The target is restriction endonuclease subunit S from Bacillota.

Target sequence: MSEVTTCFDNLRVPVTASDRVPGKIPYYGANGIQDYVSGYTHSGEFVLIAEDGANDLNDYPIQYVNGAIWVNNHAHVIAGYKEKLENKFLSYSLKTVKMSTFIVGSGRSKLNLKALLEIPISMPNHDEQCCIGKFIETIDKTITLHQ

Starting minibinder: MESEREFLEKLKPFALWLFVGNSRLWRALSPEGKAELMELYEAALRNEEARRRFFEIIAEKFRRRIDDTELSSEEKREIFREALEEIERL

The predicted pose of the binder on its target:
């Protein structure tokens, strides 16, 4: 992963609930959206993956995002290199990984950045990644509509 | 009769195994074989008749496309067996 992704963890800003200014921007923690705030830490296309505090290691918290977001210090923020690793495909690839294999040492449910960047990802060509990612997303959206 | 939701919930893990897991089957397919499979998946999203026949048709297409590879007969048999096992888990 390290050869094909960029990490944006340095832009993360934790804010306690009492200090948050209400707004329309999703505020992300380890397990997804915790609040909606004014302002953002990141803007663009990213994959968020829990660093610590994941609720379920067998359904590991991973989100694809595109837009303005606020991210605290409990989720990693990564993106694939343009035209090398498509971000929807990346999010689905990470969802197939057994994360317990890469969670080690201190902080028993912590996926540190070094371990994250060492996860092997299969890389079909970029056009295939785009088609696969869109196809799986269509399945997910269709399932949600039947709820 | 299988509902669309039940079909899609089976389809998702199979598609993840095949495409995202970069299965031996997916790696063995030609670009044309890959395109044909993606079209079949897309058709299954659009209509009930395609969904009903999906796994029957996909098993036939796996056999045909594996046979067109340069793999040994033993490798072809093993790849097809793995694909059938994944279909049977659905």

All structures and outcomes here are computed, so treat them as likely predictions that no measurement has verified.

The first mutant, E4Y+A15L+F19V, ranks far worse than its parent, the starting design. All three replacements are in binder helix 1, where E4 hydrogen-bonds to target H146, A15 grazes target F135 and I136, and F19 rests on target I132 and F135. The mutant cannot be placed reliably. Losing the ring at 19 or crowding position 15 could be responsible, but the effects can't be separated.

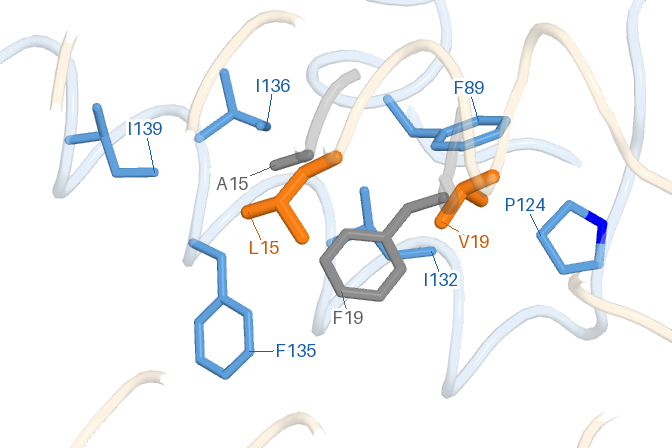
F19V and A15L near target I132, F135 and I136, with old side chains gray, new ones orange and target residues blue. Each close-up shows one of several predicted models, with close polar atoms joined by dashes; the text goes by what most predictions agree on, which may be fewer bonds.

With E9D+K12G, predicted affinity falls sharply. Binder E9 only brushes target I143, but K12 forms a salt bridge with target D140. Glycine removes that charge pair and tends to loosen a helix, which may be why no dependable pose emerges.

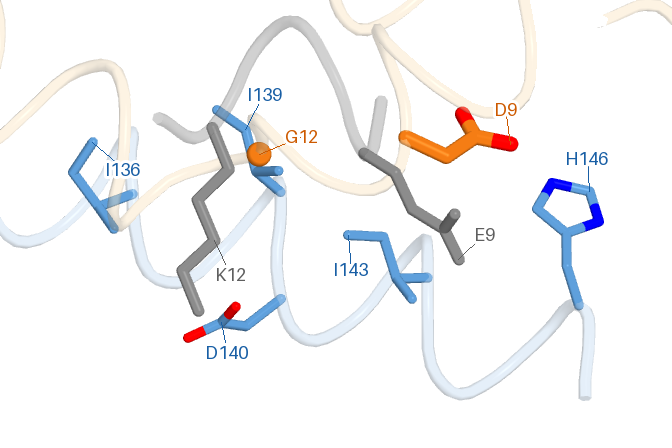
K12G and E9D laid onto the parent's pose, near target D140 and I143.

E42T+L45F, in binder helix 3, is expected to hurt. Both original residues lie against target F135, and L45 also reaches target T138. The mutant's placement is uncertain, so there are no new contacts to explain the decline.

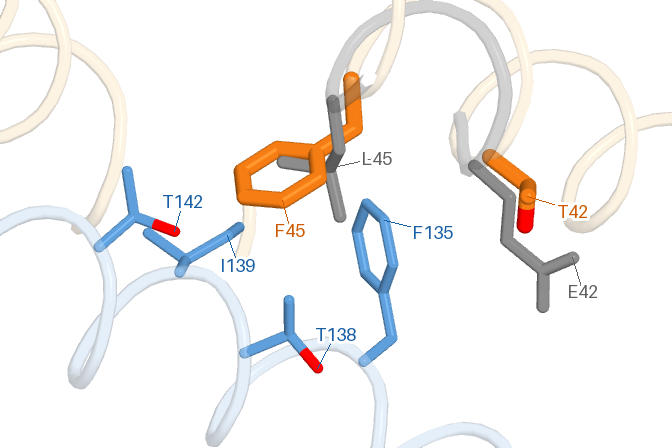
L45F and E42T beside target F135, T138 and I139.

V20I+E42A leaves predicted affinity about unchanged. In helix 1, V20 sits on target S93, while the larger isoleucine also reaches F89, Y92, T96 and I132. Alanine at 42 gives up most of the contact with target F135. A gain and a loss may cancel, or neither may matter much. The starting design remains the parent.

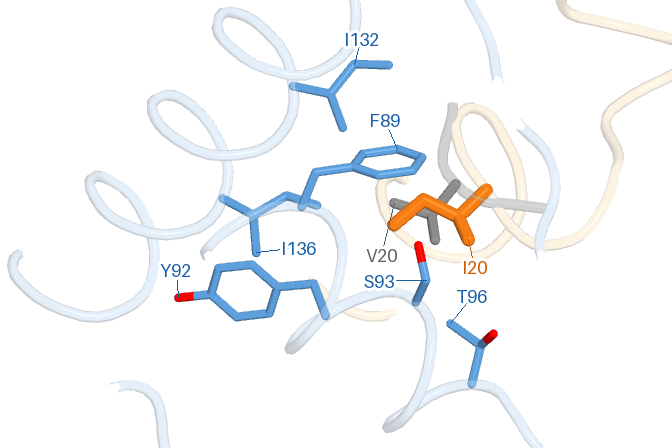
V20I among target F89, Y92, S93, T96 and I132.

R5L+L11F is predicted to boost binding greatly, and this mutant becomes the parent. In helix 1, R5 hardly reaches target H146, whereas leucine settles against both I143 and H146. Phenylalanine at 11 keeps leucine's contact with target I139 and adds F135. Fuller nonpolar coverage of this hydrophobic target helix probably explains the gain, though neither replacement can be credited alone. It comes even as binder K34 loses its salt bridge to target E128.

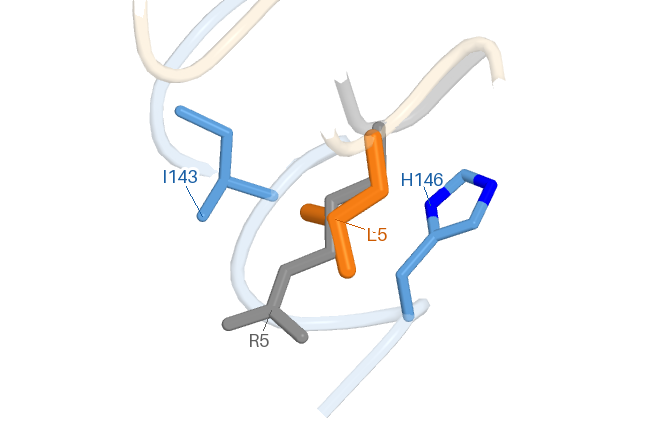
R5L next to target I143 and H146.

Against this new parent, S23M+L45F ranks far worse. S23, in binder helix 2, hydrogen-bonds to target S122, and methionine trades that bond for packing against S122 and P124. Binder L45 has no persistent contact in this parent, while phenylalanine reaches target I139 and T142. The added packing may not repay the lost hydrogen bond or the cost of fitting bulkier side chains.

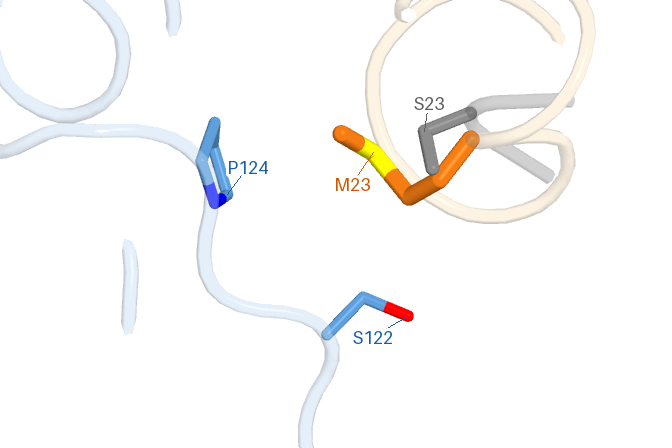
S23M beside target S122 and P124.

Predicted affinity drops steeply for V20T+S23M+E42T, which has no trustworthy pose. In the parent, V20 nestles among target F89, Y92, S93 and T96, and E42 makes no lasting contact. Plausible costs are a hydroxyl placed in that partly aromatic patch and, again, the loss of the hydrogen bond from binder S23 to target S122.

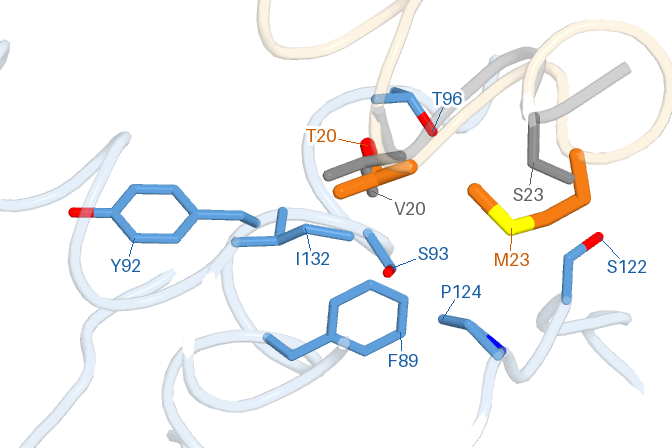
V20T and S23M with target F89, Y92, S93, T96 and S122.

L16I+L45F+E48P is expected to hurt badly. In helix 1, L16 spans target Y92 and I136, but isoleucine holds only I136, and binder V20 loses target T96. F45 picks up target T138, I139 and T142. Position 48 stays off the target before and after, although proline could disturb binder helix 4.

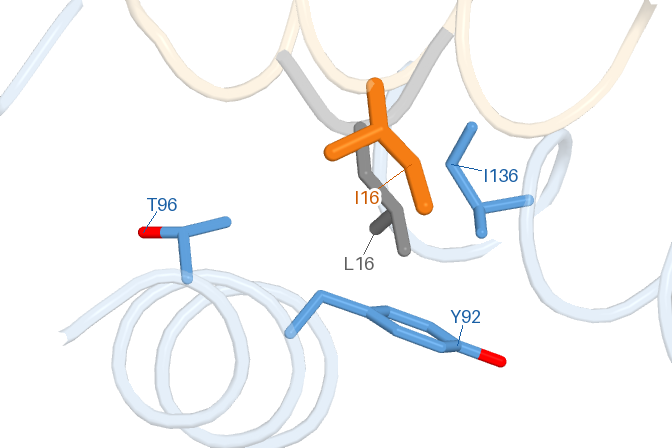
L16I near target Y92, T96 and I136.

The mutant L8I+E9D ranks much worse. In the parent's helix 1, L8 lies across target I139, T142 and I143, and E9 leans on I143. Both replacements look conservative, yet the mutant has no well-defined position on the target. Isoleucine branches closer to the backbone and aspartate is shorter, and both favor helices less than the residues they replace, so fit or helix stability may suffer.

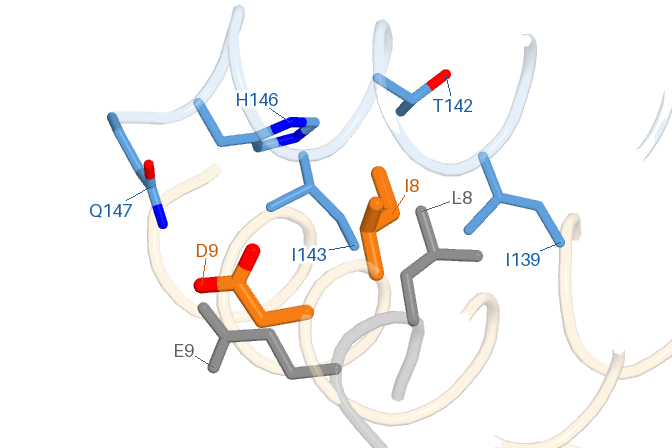
L8I and E9D overlaid on the parent's pose, by target I139, T142 and I143.

E4Y+L16N+V20M is predicted to diminish binding severely. Binder E4 only skims target T142 and H146 here, but L16 and V20 together cover the patch around target Y92. Asparagine puts a polar amide in a largely nonpolar spot, and methionine may be too long beside it. With no reliable pose, both explanations are guesses.

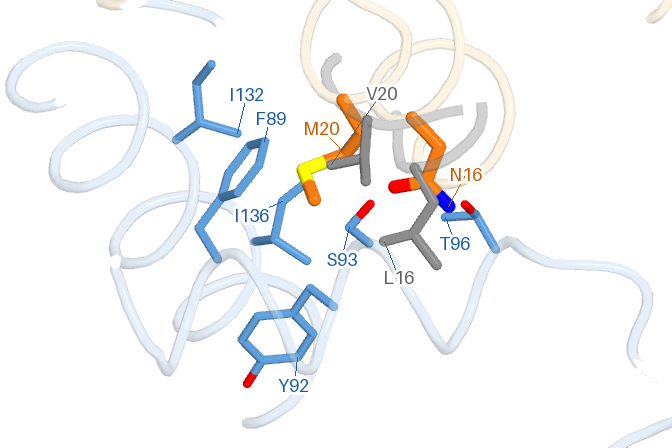
V20M and L16N facing target F89, Y92, T96 and I136.

With E9K+Y41F+E42T, predicted affinity rises, and all three replacements carry forward into the new parent. K9 lightly touches target I143 and Q147, where glutamate packed against I143. In helix 3, F41 keeps tyrosine's contact with target F135, and T42 just grazes that ring. Dropping the hydroxyl at 41 may suit the nonpolar surface, and lysine may suit the neighborhood of target D140, though no new salt bridge appears there. The contacts don't single out a cause.

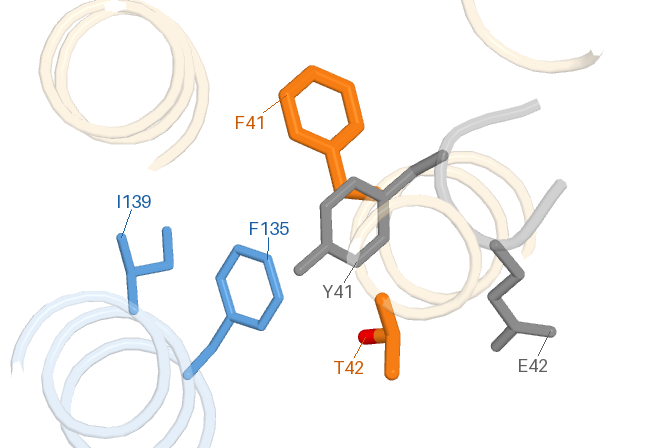
Y41F and E42T beside target F135 and I139.

L16I+L45F ranks far below this parent. Binder L16 now packs against target Y92, T96 and I136, while isoleucine loses Y92 and scarcely reaches the others. F45 meets the same target residues as leucine, F135 and I139. The looser fit at 16 is the more visible suspect, though the ring's bulk could contribute.

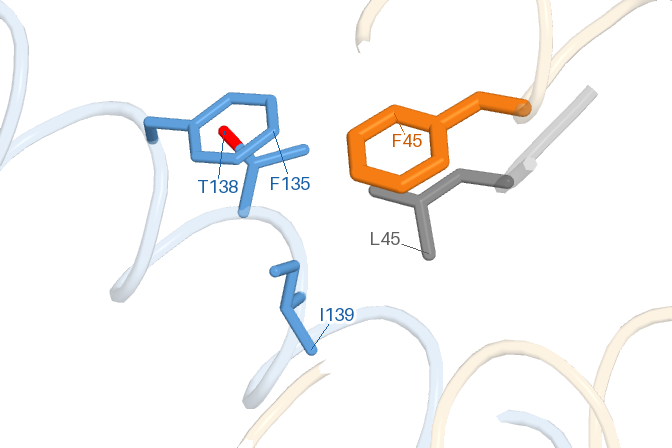
L45F near target F135, T138 and I139.

For L16I+V20T, predicted affinity falls a long way. I16 retains target Y92 and I136 but loses T96, and position 20 shifts from target S93 and T96 to F89, Y92 and S93. Binder E4 and N22 gain hydrogen bonds, while L5 slips off target I143. These mixed changes don't readily explain so large a drop.

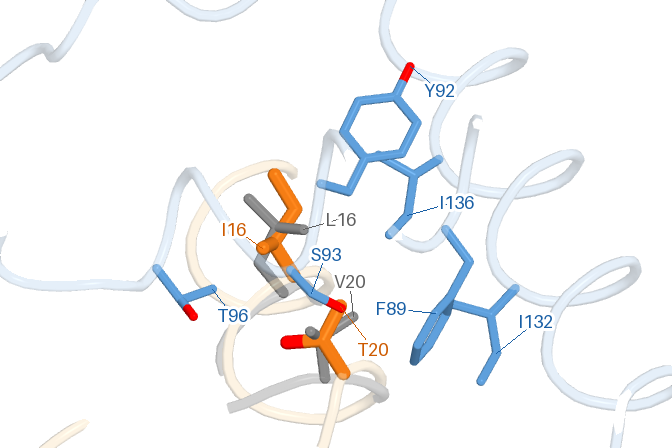
V20T and L16I among target Y92, S93, T96 and I136.

E4R+L8A ranks worse. Arginine keeps glutamate's contact with target H146 and adds T142, and alanine still touches target T142 and I143, as leucine does. A methyl group buries much less surface than a leucine side chain, however, so the same partners probably provide less hydrophobic packing.

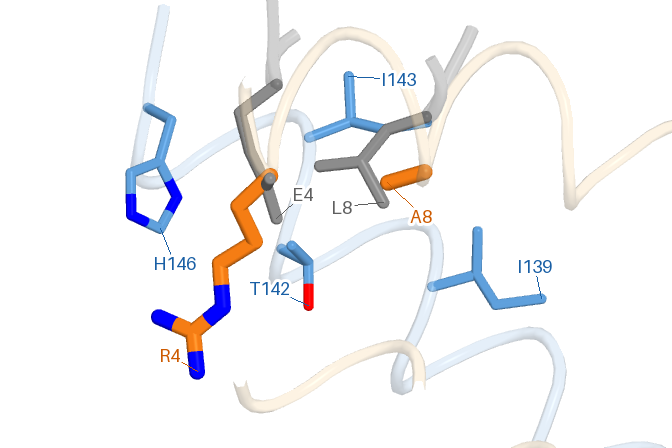
L8A and E4R alongside target T142, I143 and H146.

L16I+R27L is expected to hurt considerably. Isoleucine at 16 keeps target I136 but lets go of Y92 and T96. In helix 2, position 27 exchanges a glancing touch on target S122 for packing against P124. Every mutant containing L16I loses some contact at 16, which suggests that leucine's shape matters, although the replacement is never tested alone.

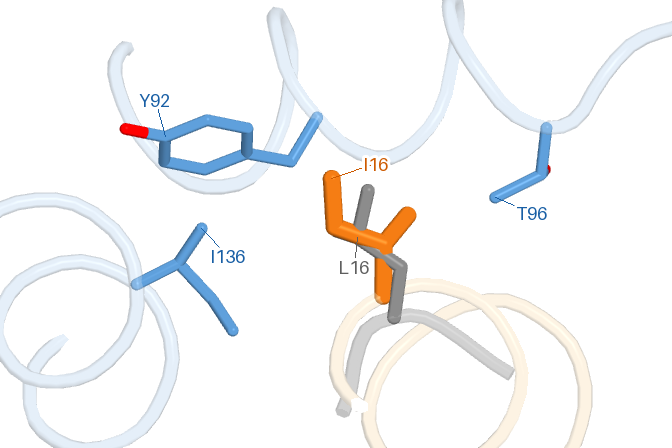
L16I with target Y92, T96 and I136.

F19Y+L45I is predicted to diminish binding sharply. Tyrosine keeps phenylalanine's contacts with target I132 and F135, but brings a hydroxyl that may be costly to bury. Isoleucine at 45 loses leucine's hold on target F135 and I139. Either change could account for the result, and the parent stays.

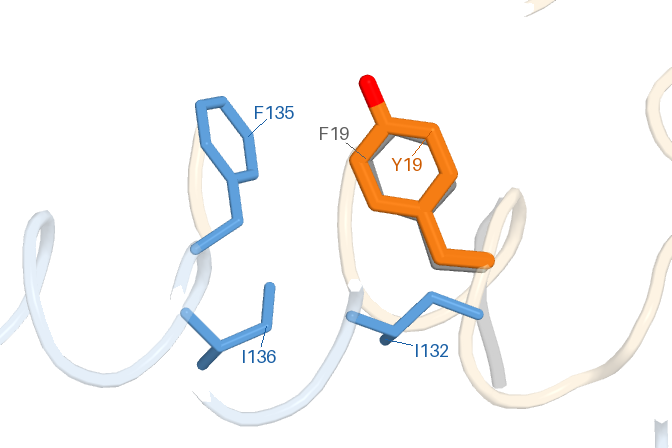
F19Y beside target I132, F135 and I136.

The best design overall carries R5L+E9K+L11F+Y41F+E42T. It ranks far better than the start, and its interface is predicted with confidence.

Final sequence: MESELEFLKKFKPFALWLFVGNSRLWRALSPEGKAELMELFTAALRNEEARRRFFEIIAEKFRRRIDDTELSSEEKREIFREALEEIERL

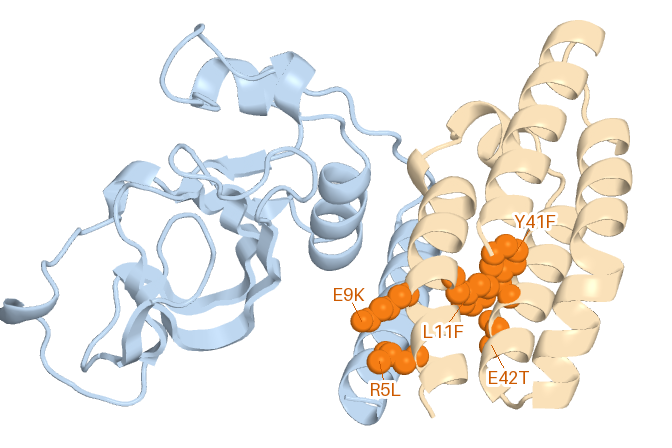
The whole final complex, with the target pale blue, the binder pale orange and side chains that differ from the start as orange spheres.

For this target, the predictions favor a binder that covers the hydrophobic helix face formed by target I132, F135, I136, I139 and I143. Phenylalanines at binder positions 11, 19 and 41, together with M38 and L45, surround target F135. Leucines at 5 and 8 cover the area around target I143. Leucine at 16 links target I136 to Y92 and T96, while a compact nonpolar residue at 20, valine or perhaps isoleucine, sits by target S93. Of the polar contacts, the predictions favor keeping binder K12 paired with target D140, and possibly serine at 23. The salt bridge from binder K34 to target E128 seems more dispensable.

The predictions disfavor mutants that swap the leucines at binder positions 8, 16 or 45 for isoleucine, shrink 8, 12 or 19, add polar groups at 16, 19 or 20, or put methionine at 23 or phenylalanine at 45. Each of those replacements comes with others, so the individual warnings are inferences. Extra contacts alone don't reliably raise predicted affinity, and the shape of each nonpolar side chain appears to matter along with its hydrophobicity.